# A minibinder for the molybdopterin synthase sulfur carrier subunit

The target was the molybdopterin synthase sulfur carrier subunit from the SAR202 cluster.

Target sequence: MPDSYVITITVKLFAIYRERVGVGQIILQLPLSSTVGDVLAELNGKHPELTPLIDHTFVALNQEYVTSSDKVEDGDEIAIIPPVSGG

Starting binder sequence: SVALLISYLGQRAAVARDLAPDSSGPIVALIEQTRKELREGKGVTAEEAIRRVRKEARNYDRFFAQTMNLLLDNAARLLQ

Predicted structure:
């Protein structure tokens, strides 16, 4: 029996991320059981102009700061916040 | 350095504007005034600049305040 195996994630972009991509949010579709890290990899693949900033980004999942190993679910909202960096 | 602090504060104003475009006016104004004082050599320390913004951020919702504190903690480390 086929199962639904993609989830839809909203990624909110701020400051330099928003400027480089040109929009304040992006909709991504990923497989079931994806992690925050998988979302960031998908985002980086579509928008390589975010490298290397995205490698050290702060990430909030539904307004709670999390790590890349945390799981995401359908309808989740990810906010990526650029770190303040001299390099 | 003072130039780095001025730049870092500007980046926080940009984040604040994007997080709360309708309500961030007061904290953005505070950041811009602090940057002006730094440029004018008014003796504002990095510690005082950060303290001002952290205090003002407490007037905002929890996620906004957490975000500002996270960014201010990061800046404090980079300036030491």
């Amino acid at each position: 029996m086929p199962d639904s195996y993609v989830i839809t994630i909203t990624v909110k972009l701020f400051a330099i991320y928003r400027e480089r991509v040109g929009v304040g949010q992006i909709i991504l579709q990923l497989p079931l059981s994806s992690t925050v890290g998988d979302v960031l990899a998908e985002l980086n693949g579509k928008h390589p102009e975010l490298t290397p900033l995205i490698d050290h980004t702060f990430v909030a999942l539904n307004q709670e700061y999390v790590t890349s190993s945390d799981k995401v679910e359908d309808g989740d909202e990810i906010a990526i916040i650029p770190p303040v960096s001299g390099g | 350095s003072v130039a780095l602090l001025i730049s870092y504060l500007g980046q926080r104003a940009a984040v604040a504007r994007d997080l709360a475009p309708d309500s961030s006016g007061p904290i953005v104004a505070l950041i811009e005034q602090t940057r002006k004082e730094l440029r004018e050599g008014k003796g504002v320390t990095a510690e005082e600049a950060i303290r001002r913004v952290r205090k003002e951020a407490r007037n905002y919702d929890r996620f906004f305040a957490q975000t500002m504190n996270l960014l201010l903690d990061n800046a404090a480390r980079l300036l030491q």

Every structure and ranking below is a prediction from a modeled interface, not a measurement.

## The binder's helices and the target's strands and tail

Design 1 replaced F with L at position 63, in binder helix 4, where the phenyl ring had rested against target A60, Q63 and Y65. It ranked far worse than its parent, the starting sequence, which was retained. The variant could not be placed reliably on the target. Leucine is hydrophobic too, so the loss suggested that this site needed the size or flat face of a ring.

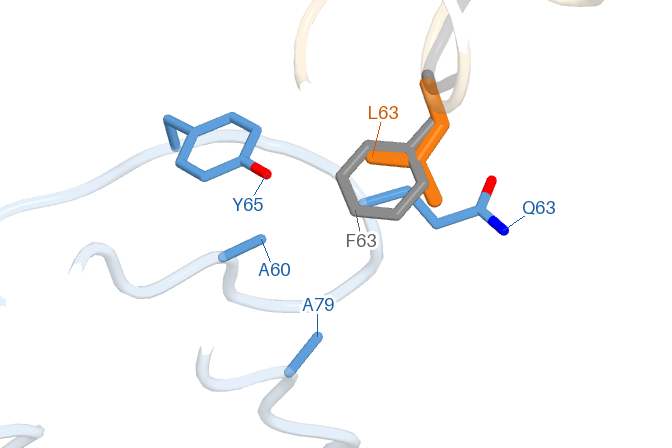
F to L at position 63, overlaid on the parent's pose near target A60, Q63 and Y65, with the old side chain gray, the new one orange and target residues blue. Here and below, any dashes link polar atoms that lie close in one sampled model; the description keeps to bonds found in a majority of the models.

Design 2 combined Y to R at position 8 with L to F at position 70. In helix 1, binder Y8 had touched V84 and hydrogen bonded to the backbone of G86, both in the target's C-terminal tail. In helix 4, binder L70 had lain against target F58 and Y65. The pair was far inferior by the score and was dropped. No dependable binding arrangement emerged, and either replacement, or both, could have been responsible.

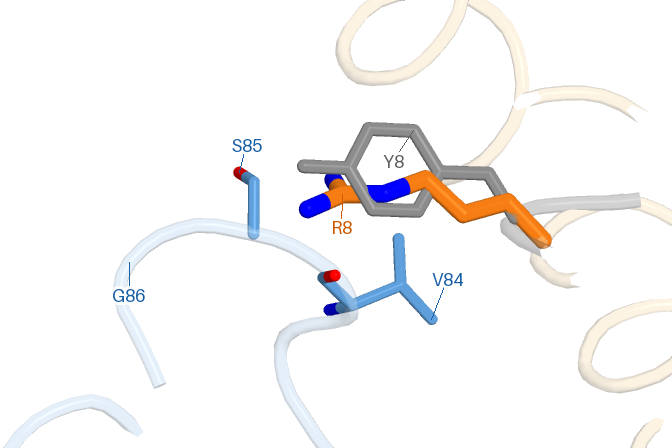
Y to R at position 8, with target V84, S85 and G86.

Design 3 changed T to I at position 34, a helix 2 site with no persistent contact with the target. The ranking was essentially unchanged, and the parent stayed. Isoleucine made no lasting contact either, as might be expected away from the interface.

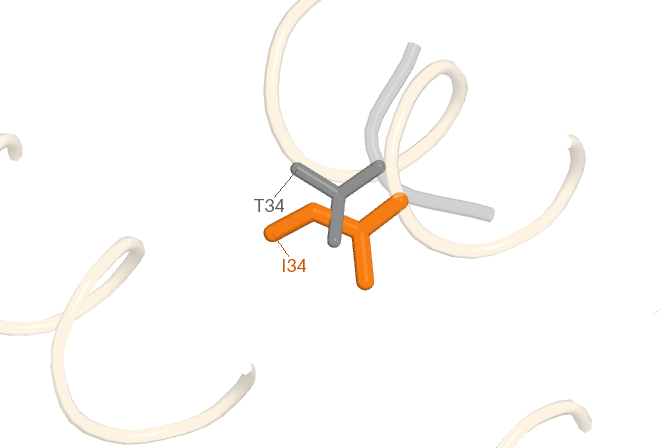
T to I at position 34, with no target residue near enough to be drawn.

In design 4 the replacement was L to R at position 78, near the end of helix 4, where leucine had touched target V84. This design ranked better and became the parent. Arginine still leaned on V84, and binder L71 gained a contact with target P83. Arginine's long carbon stem may have preserved the nonpolar contact while its charged tip suited the water and polar backbone around the tail.

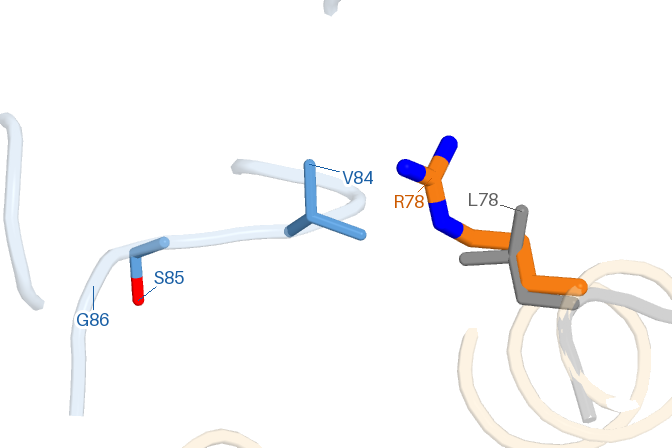
L to R at position 78, beside target V84, S85 and G86.

## The aromatic patch and the neighboring loops

Design 5 changed T to D at position 67 of helix 4. The threonine had hydrogen bonded to target Y65 and made nonpolar contact with target I81. By the score, aspartate was far inferior, so threonine was kept. The model found no convincing placement for the variant. Threonine offers a hydroxyl and a methyl group together, whereas aspartate probably brought a poorly solvated charge up against I81.

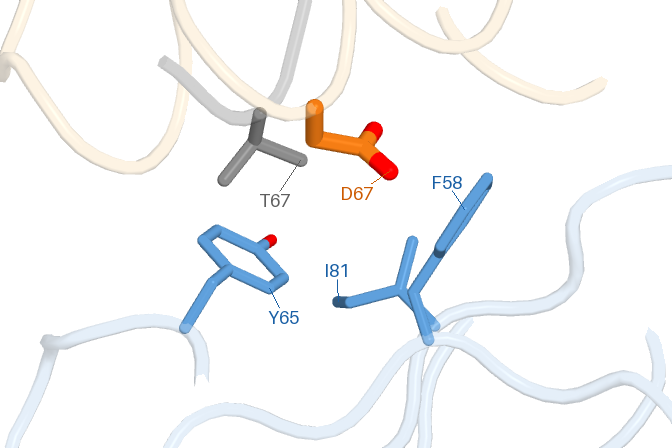
T to D at position 67, superimposed on the parent's pose with target F58, Y65 and I81.

Design 6 carried L to V at position 19 and F to N at position 63. Binder L19, in helix 1, had contacted target F14, while binder F63 had covered target A60, Q63 and Y65. The combination ranked far worse and was set aside. Its position on the target was uncertain. Both replacements removed hydrophobic surface, and although design 1 made the lost ring a plausible cause, the effect of valine could not be separated from it.

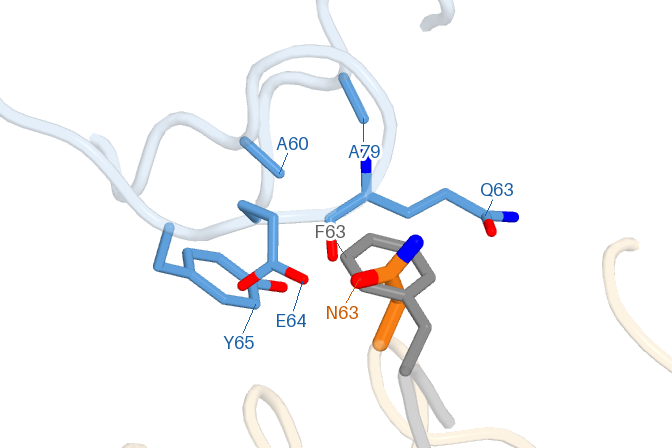
F to N at position 63, laid over the parent's pose near target A60, Q63 and Y65.

Design 7 introduced L to S at position 70, where the current parent's leucine touched target Y65. It ranked far worse, leaving the parent in place. No reliable complex was obtained. Serine, being small and polar, probably could not cover the tyrosine ring as leucine had.

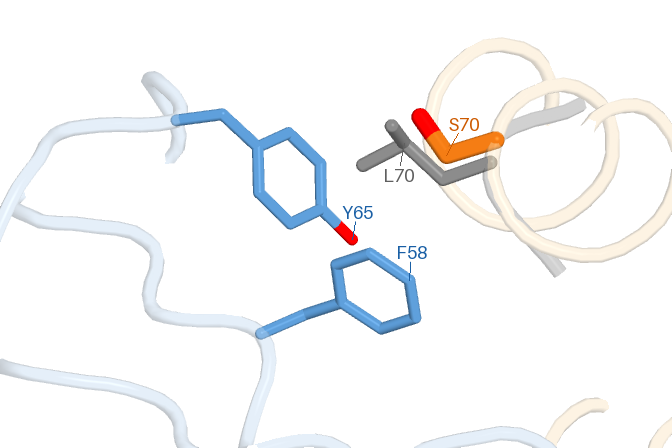
L to S at position 70, facing target F58 and Y65.

Design 8 changed Q to L at position 11 of helix 1. The glutamine had rested against target S85 and hydrogen bonded to its backbone. The variant proved far inferior by the score and was discarded. It had no well-defined binding mode. A leucine side chain cannot form hydrogen bonds, so it may have left the tail's backbone without a polar partner.

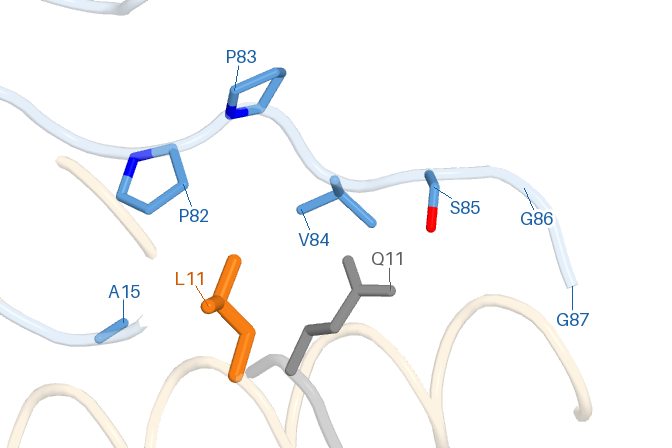
Q to L at position 11, alongside the target tail from P82 to G87.

In design 9, L to R at position 70 again altered the binder leucine that met target Y65. This design ranked far worse, and the parent was retained. The modeled arginine touched both target F58 and Y65, so the contacts alone did not explain the decline. Together with serine, it suggested that this aromatic patch preferred a nonpolar partner.

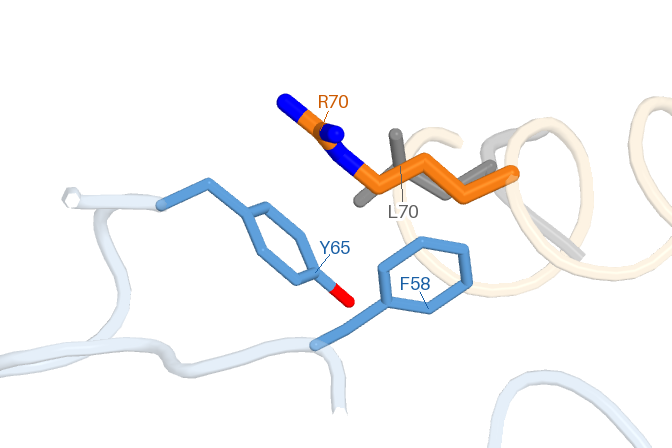
L to R at position 70, with target F58 and Y65.

Design 10 paired L to E at position 19 with R to E at position 62. Binder L19 had sat against target F14, and binder R62, in helix 4, had formed a salt bridge with target E64. The result was far inferior by the score, and neither replacement was kept. The binder's placement became unreliable. One glutamate put a charge beside a hydrophobic ring and the other probably repelled E64, but their separate costs remained unknown.

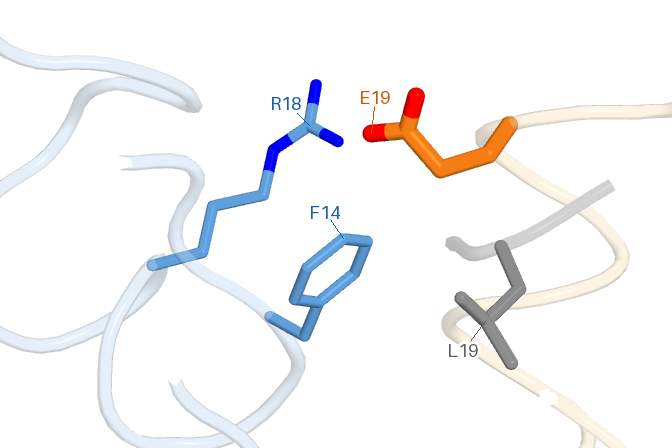
L to E at position 19, overlaid on the parent's pose beside target F14 and R18.

Design 11 made two replacements in helix 4, T to W at position 67 and L to Y at position 70. Both old residues had contacted target Y65, the threonine through a hydrogen bond, and the threonine had also touched target I81. The design ranked far worse and was not carried forward. No trustworthy arrangement was found. Two large rings one helical turn apart may have crowded the patch, though either might have done so alone.

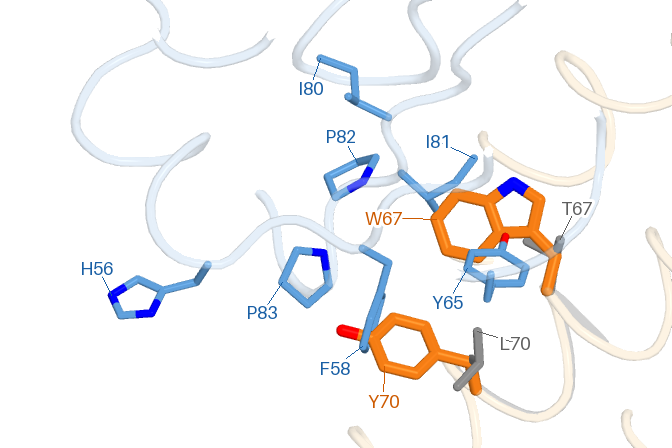
T to W at position 67 and L to Y at position 70, placed on the parent's pose near target F58, Y65 and I81.

## The base of the target's tail

Design 12 changed L to Q at position 71, a helix 4 residue that had nestled against target F58, I81 and P83. It ranked about level with the parent, which was kept. Glutamine still touched F58, reached target V84 and hydrogen bonded to its backbone. Binder Q66 gained contact with target Y65 and binder L70 with target I81, while binder R78 lost its contact with V84. The gains and losses apparently balanced.

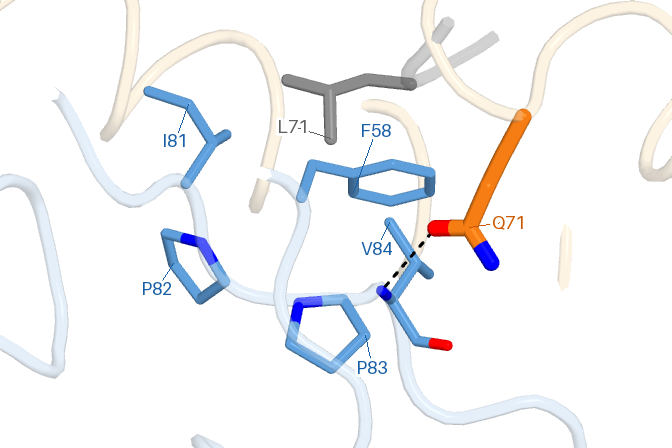
L to Q at position 71, among target F58, I81, P83 and V84.

Design 13 replaced the same leucine, with its contacts to target F58, I81 and P83, by way of L to E at position 71. The ranking hardly moved, so leucine remained. Glutamate made the same contacts as glutamine, with the same shifts around it, and binder Q11 added a hydrogen bond to the backbone of target P83. Position 71 probably tolerated long polar side chains because they could touch F58 and still reach the tail's backbone.

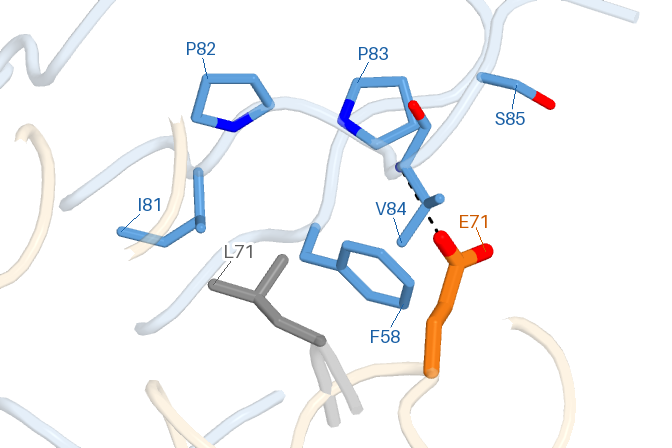
L to E at position 71, with target F58 and the stretch from I81 to S85.

## The tail backbone and the edges of the interface

Design 14 changed Q to D at position 11, where glutamine had contacted target S85 and hydrogen bonded to its backbone. It was far superior by the score and became the parent. Aspartate lay against target V84 and S85 and hydrogen bonded to both the backbone and the side chain of S85. Binder V15 also gained contact with target I81. A carboxylate is a strong acceptor for backbone NH and hydroxyl groups, which likely helped it hold the tail.

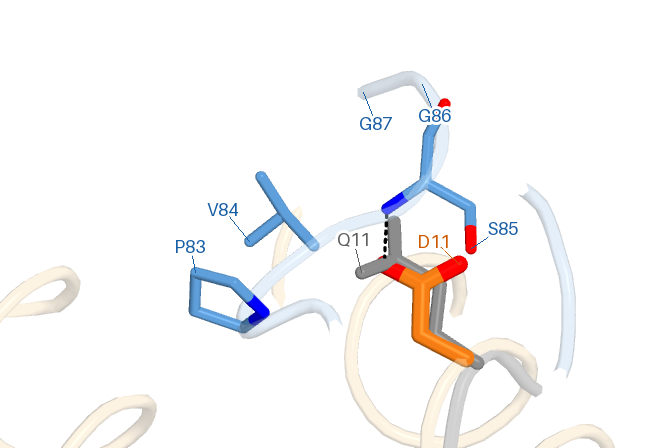
Q to D at position 11, next to target V84, S85 and G86.

Design 15 introduced Q to R at position 66 of helix 4, where glutamine had only grazed target Q63. The design was comparable to the parent by the score and was not adopted. Arginine reached target Y65, but this apparently peripheral contact added little.

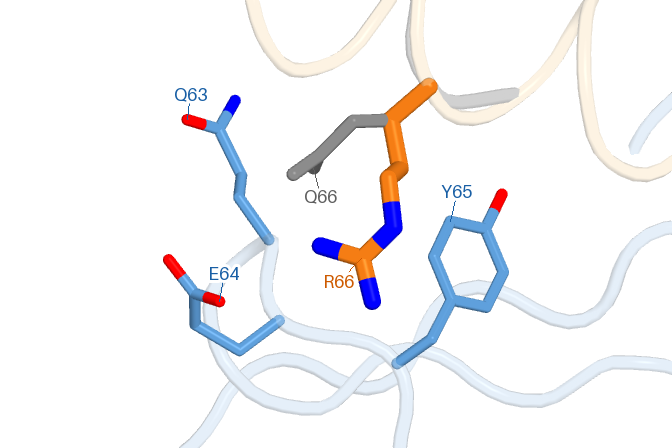
Q to R at position 66, near target Q63, E64 and Y65.

Design 16 combined R to I at position 12 with R to K at position 78. Binder R12, in helix 1, had hydrogen bonded to the backbone of target P83, and binder R78 had touched target V84. The design ranked better, and both replacements passed into the new parent. Isoleucine settled against V84, while lysine hydrogen bonded to that residue's backbone. Binder S7 and Y8 gained packing against target G86, and Y8 also against target S85, where binder D11 lost its own. A closer hydrophobic fit around V84 was a plausible cause, although this design alone could not divide the credit.

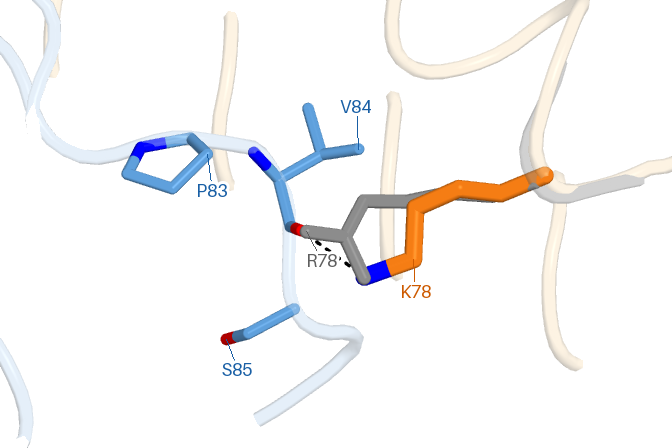
R to K at position 78, with target P83, V84 and S85.

Design 17 changed D to Y at position 11. In the parent, aspartate touched target V84 and hydrogen bonded to the backbones of target S85 and G86. Tyrosine ranked far worse, so aspartate stayed. The ring lay against target P82, P83 and V84 without those hydrogen bonds. Binder L71 and K78 gained packing against V84, and binder S7 lost contact with G86. As with leucine here, nonpolar surface seemed a poor substitute for bonds to the backbone.

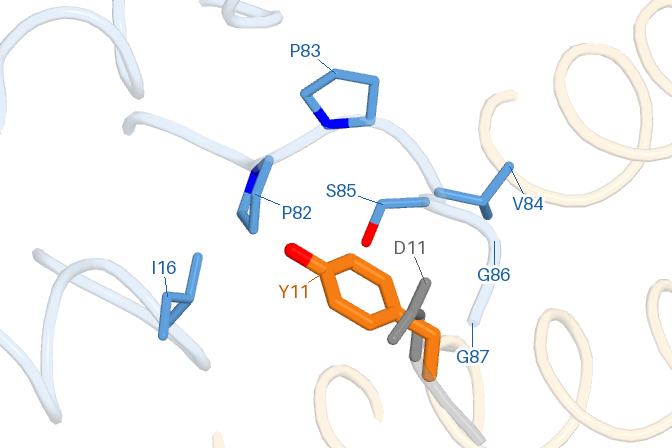
D to Y at position 11, beside target I16 and the tail from P82 to G87.

Design 18 made the replacement K to R at position 78, where lysine had hydrogen bonded to the backbone of target V84. It ranked about the same, and lysine was retained. Arginine formed the same bond. Because the two basic residues appeared interchangeable, the gain in design 16 probably came mainly from isoleucine at position 12.

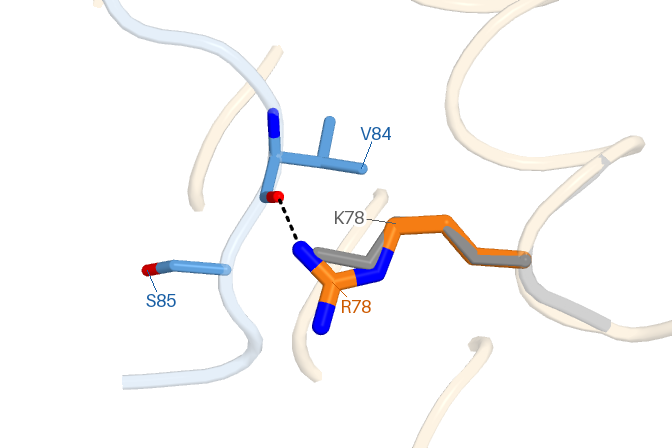
K to R at position 78, beside target V84 and S85.

Design 19 changed D to E at position 11, lengthening the side chain that had touched target V84 and bonded to the backbones of S85 and G86. By the score there was little difference, and the parent stood. Glutamate kept those interactions, added packing and a side-chain hydrogen bond with target S85, and bonded to the backbone of target G87. Binder S7 gained a hydrogen bond to the G86 backbone, while binder A75 lost contact with V84. The added bonds brought no clear benefit, suggesting that the carboxylate mattered more than its reach.

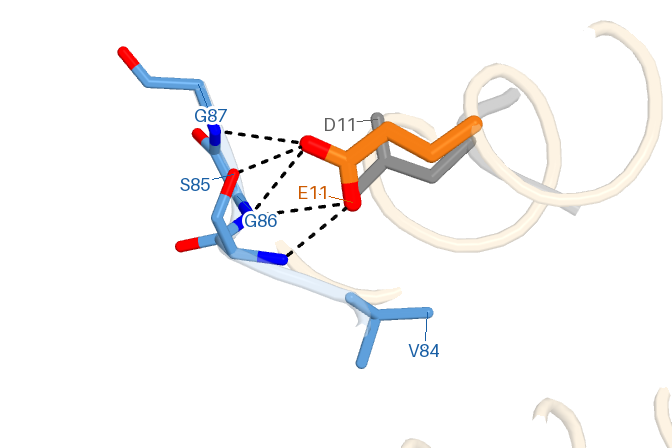
D to E at position 11, with target V84, S85, G86 and G87.

## The interface as a whole

The best design overall was design 16, which ranked far better than the start and had a confidently predicted interface. It differed from the start by Q to D at position 11, R to I at position 12 and L to K at position 78.

Final binder sequence: SVALLISYLGDIAAVARDLAPDSSGPIVALIEQTRKELREGKGVTAEEAIRRVRKEARNYDRFFAQTMNLLLDNAARKLQ

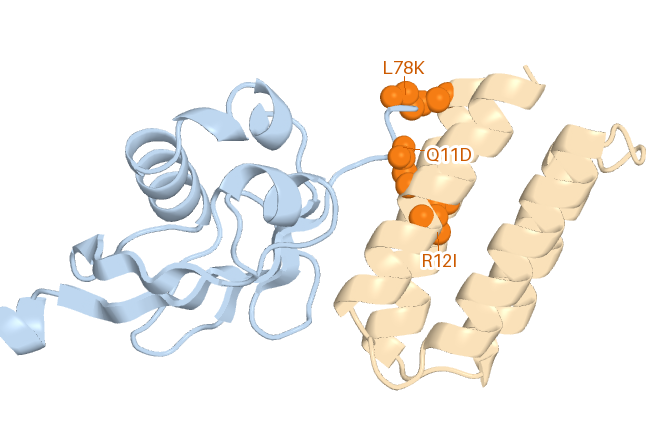
The final complex, with the target pale blue, the binder pale orange and the side chains that differ from the start shown as orange spheres.

The predictions favored a binder that gave the target's tail both polar and nonpolar partners. The clearest preference was for an acid, D or E, at binder position 11, hydrogen bonding to the backbone of target S85 and G86. Around target V84, they favored a hydrophobic I at position 12 and a long basic residue, K or R, at position 78. Binder Y8, N74 and A75 completed that enclosure, and binder V15 met target I81 and P82.

On the body of the target, the favored designs kept an aromatic F at position 63, a small hydrogen-bonding T at position 67 and an aliphatic L at position 70, all contacting target Y65. Position 71 accepted L, Q or E. Binder L19 against target F14 and the salt bridge from binder R62 to target E64 were altered only in paired replacements, and the salt bridge from binder D18 to target R18 was never varied, so their individual importance remained uncertain.

The predictions disfavored L or Y at position 11, loss of the ring at position 63, an acid at position 67, and a small polar or basic residue at position 70, as well as bulky rings at positions 67 and 70 together.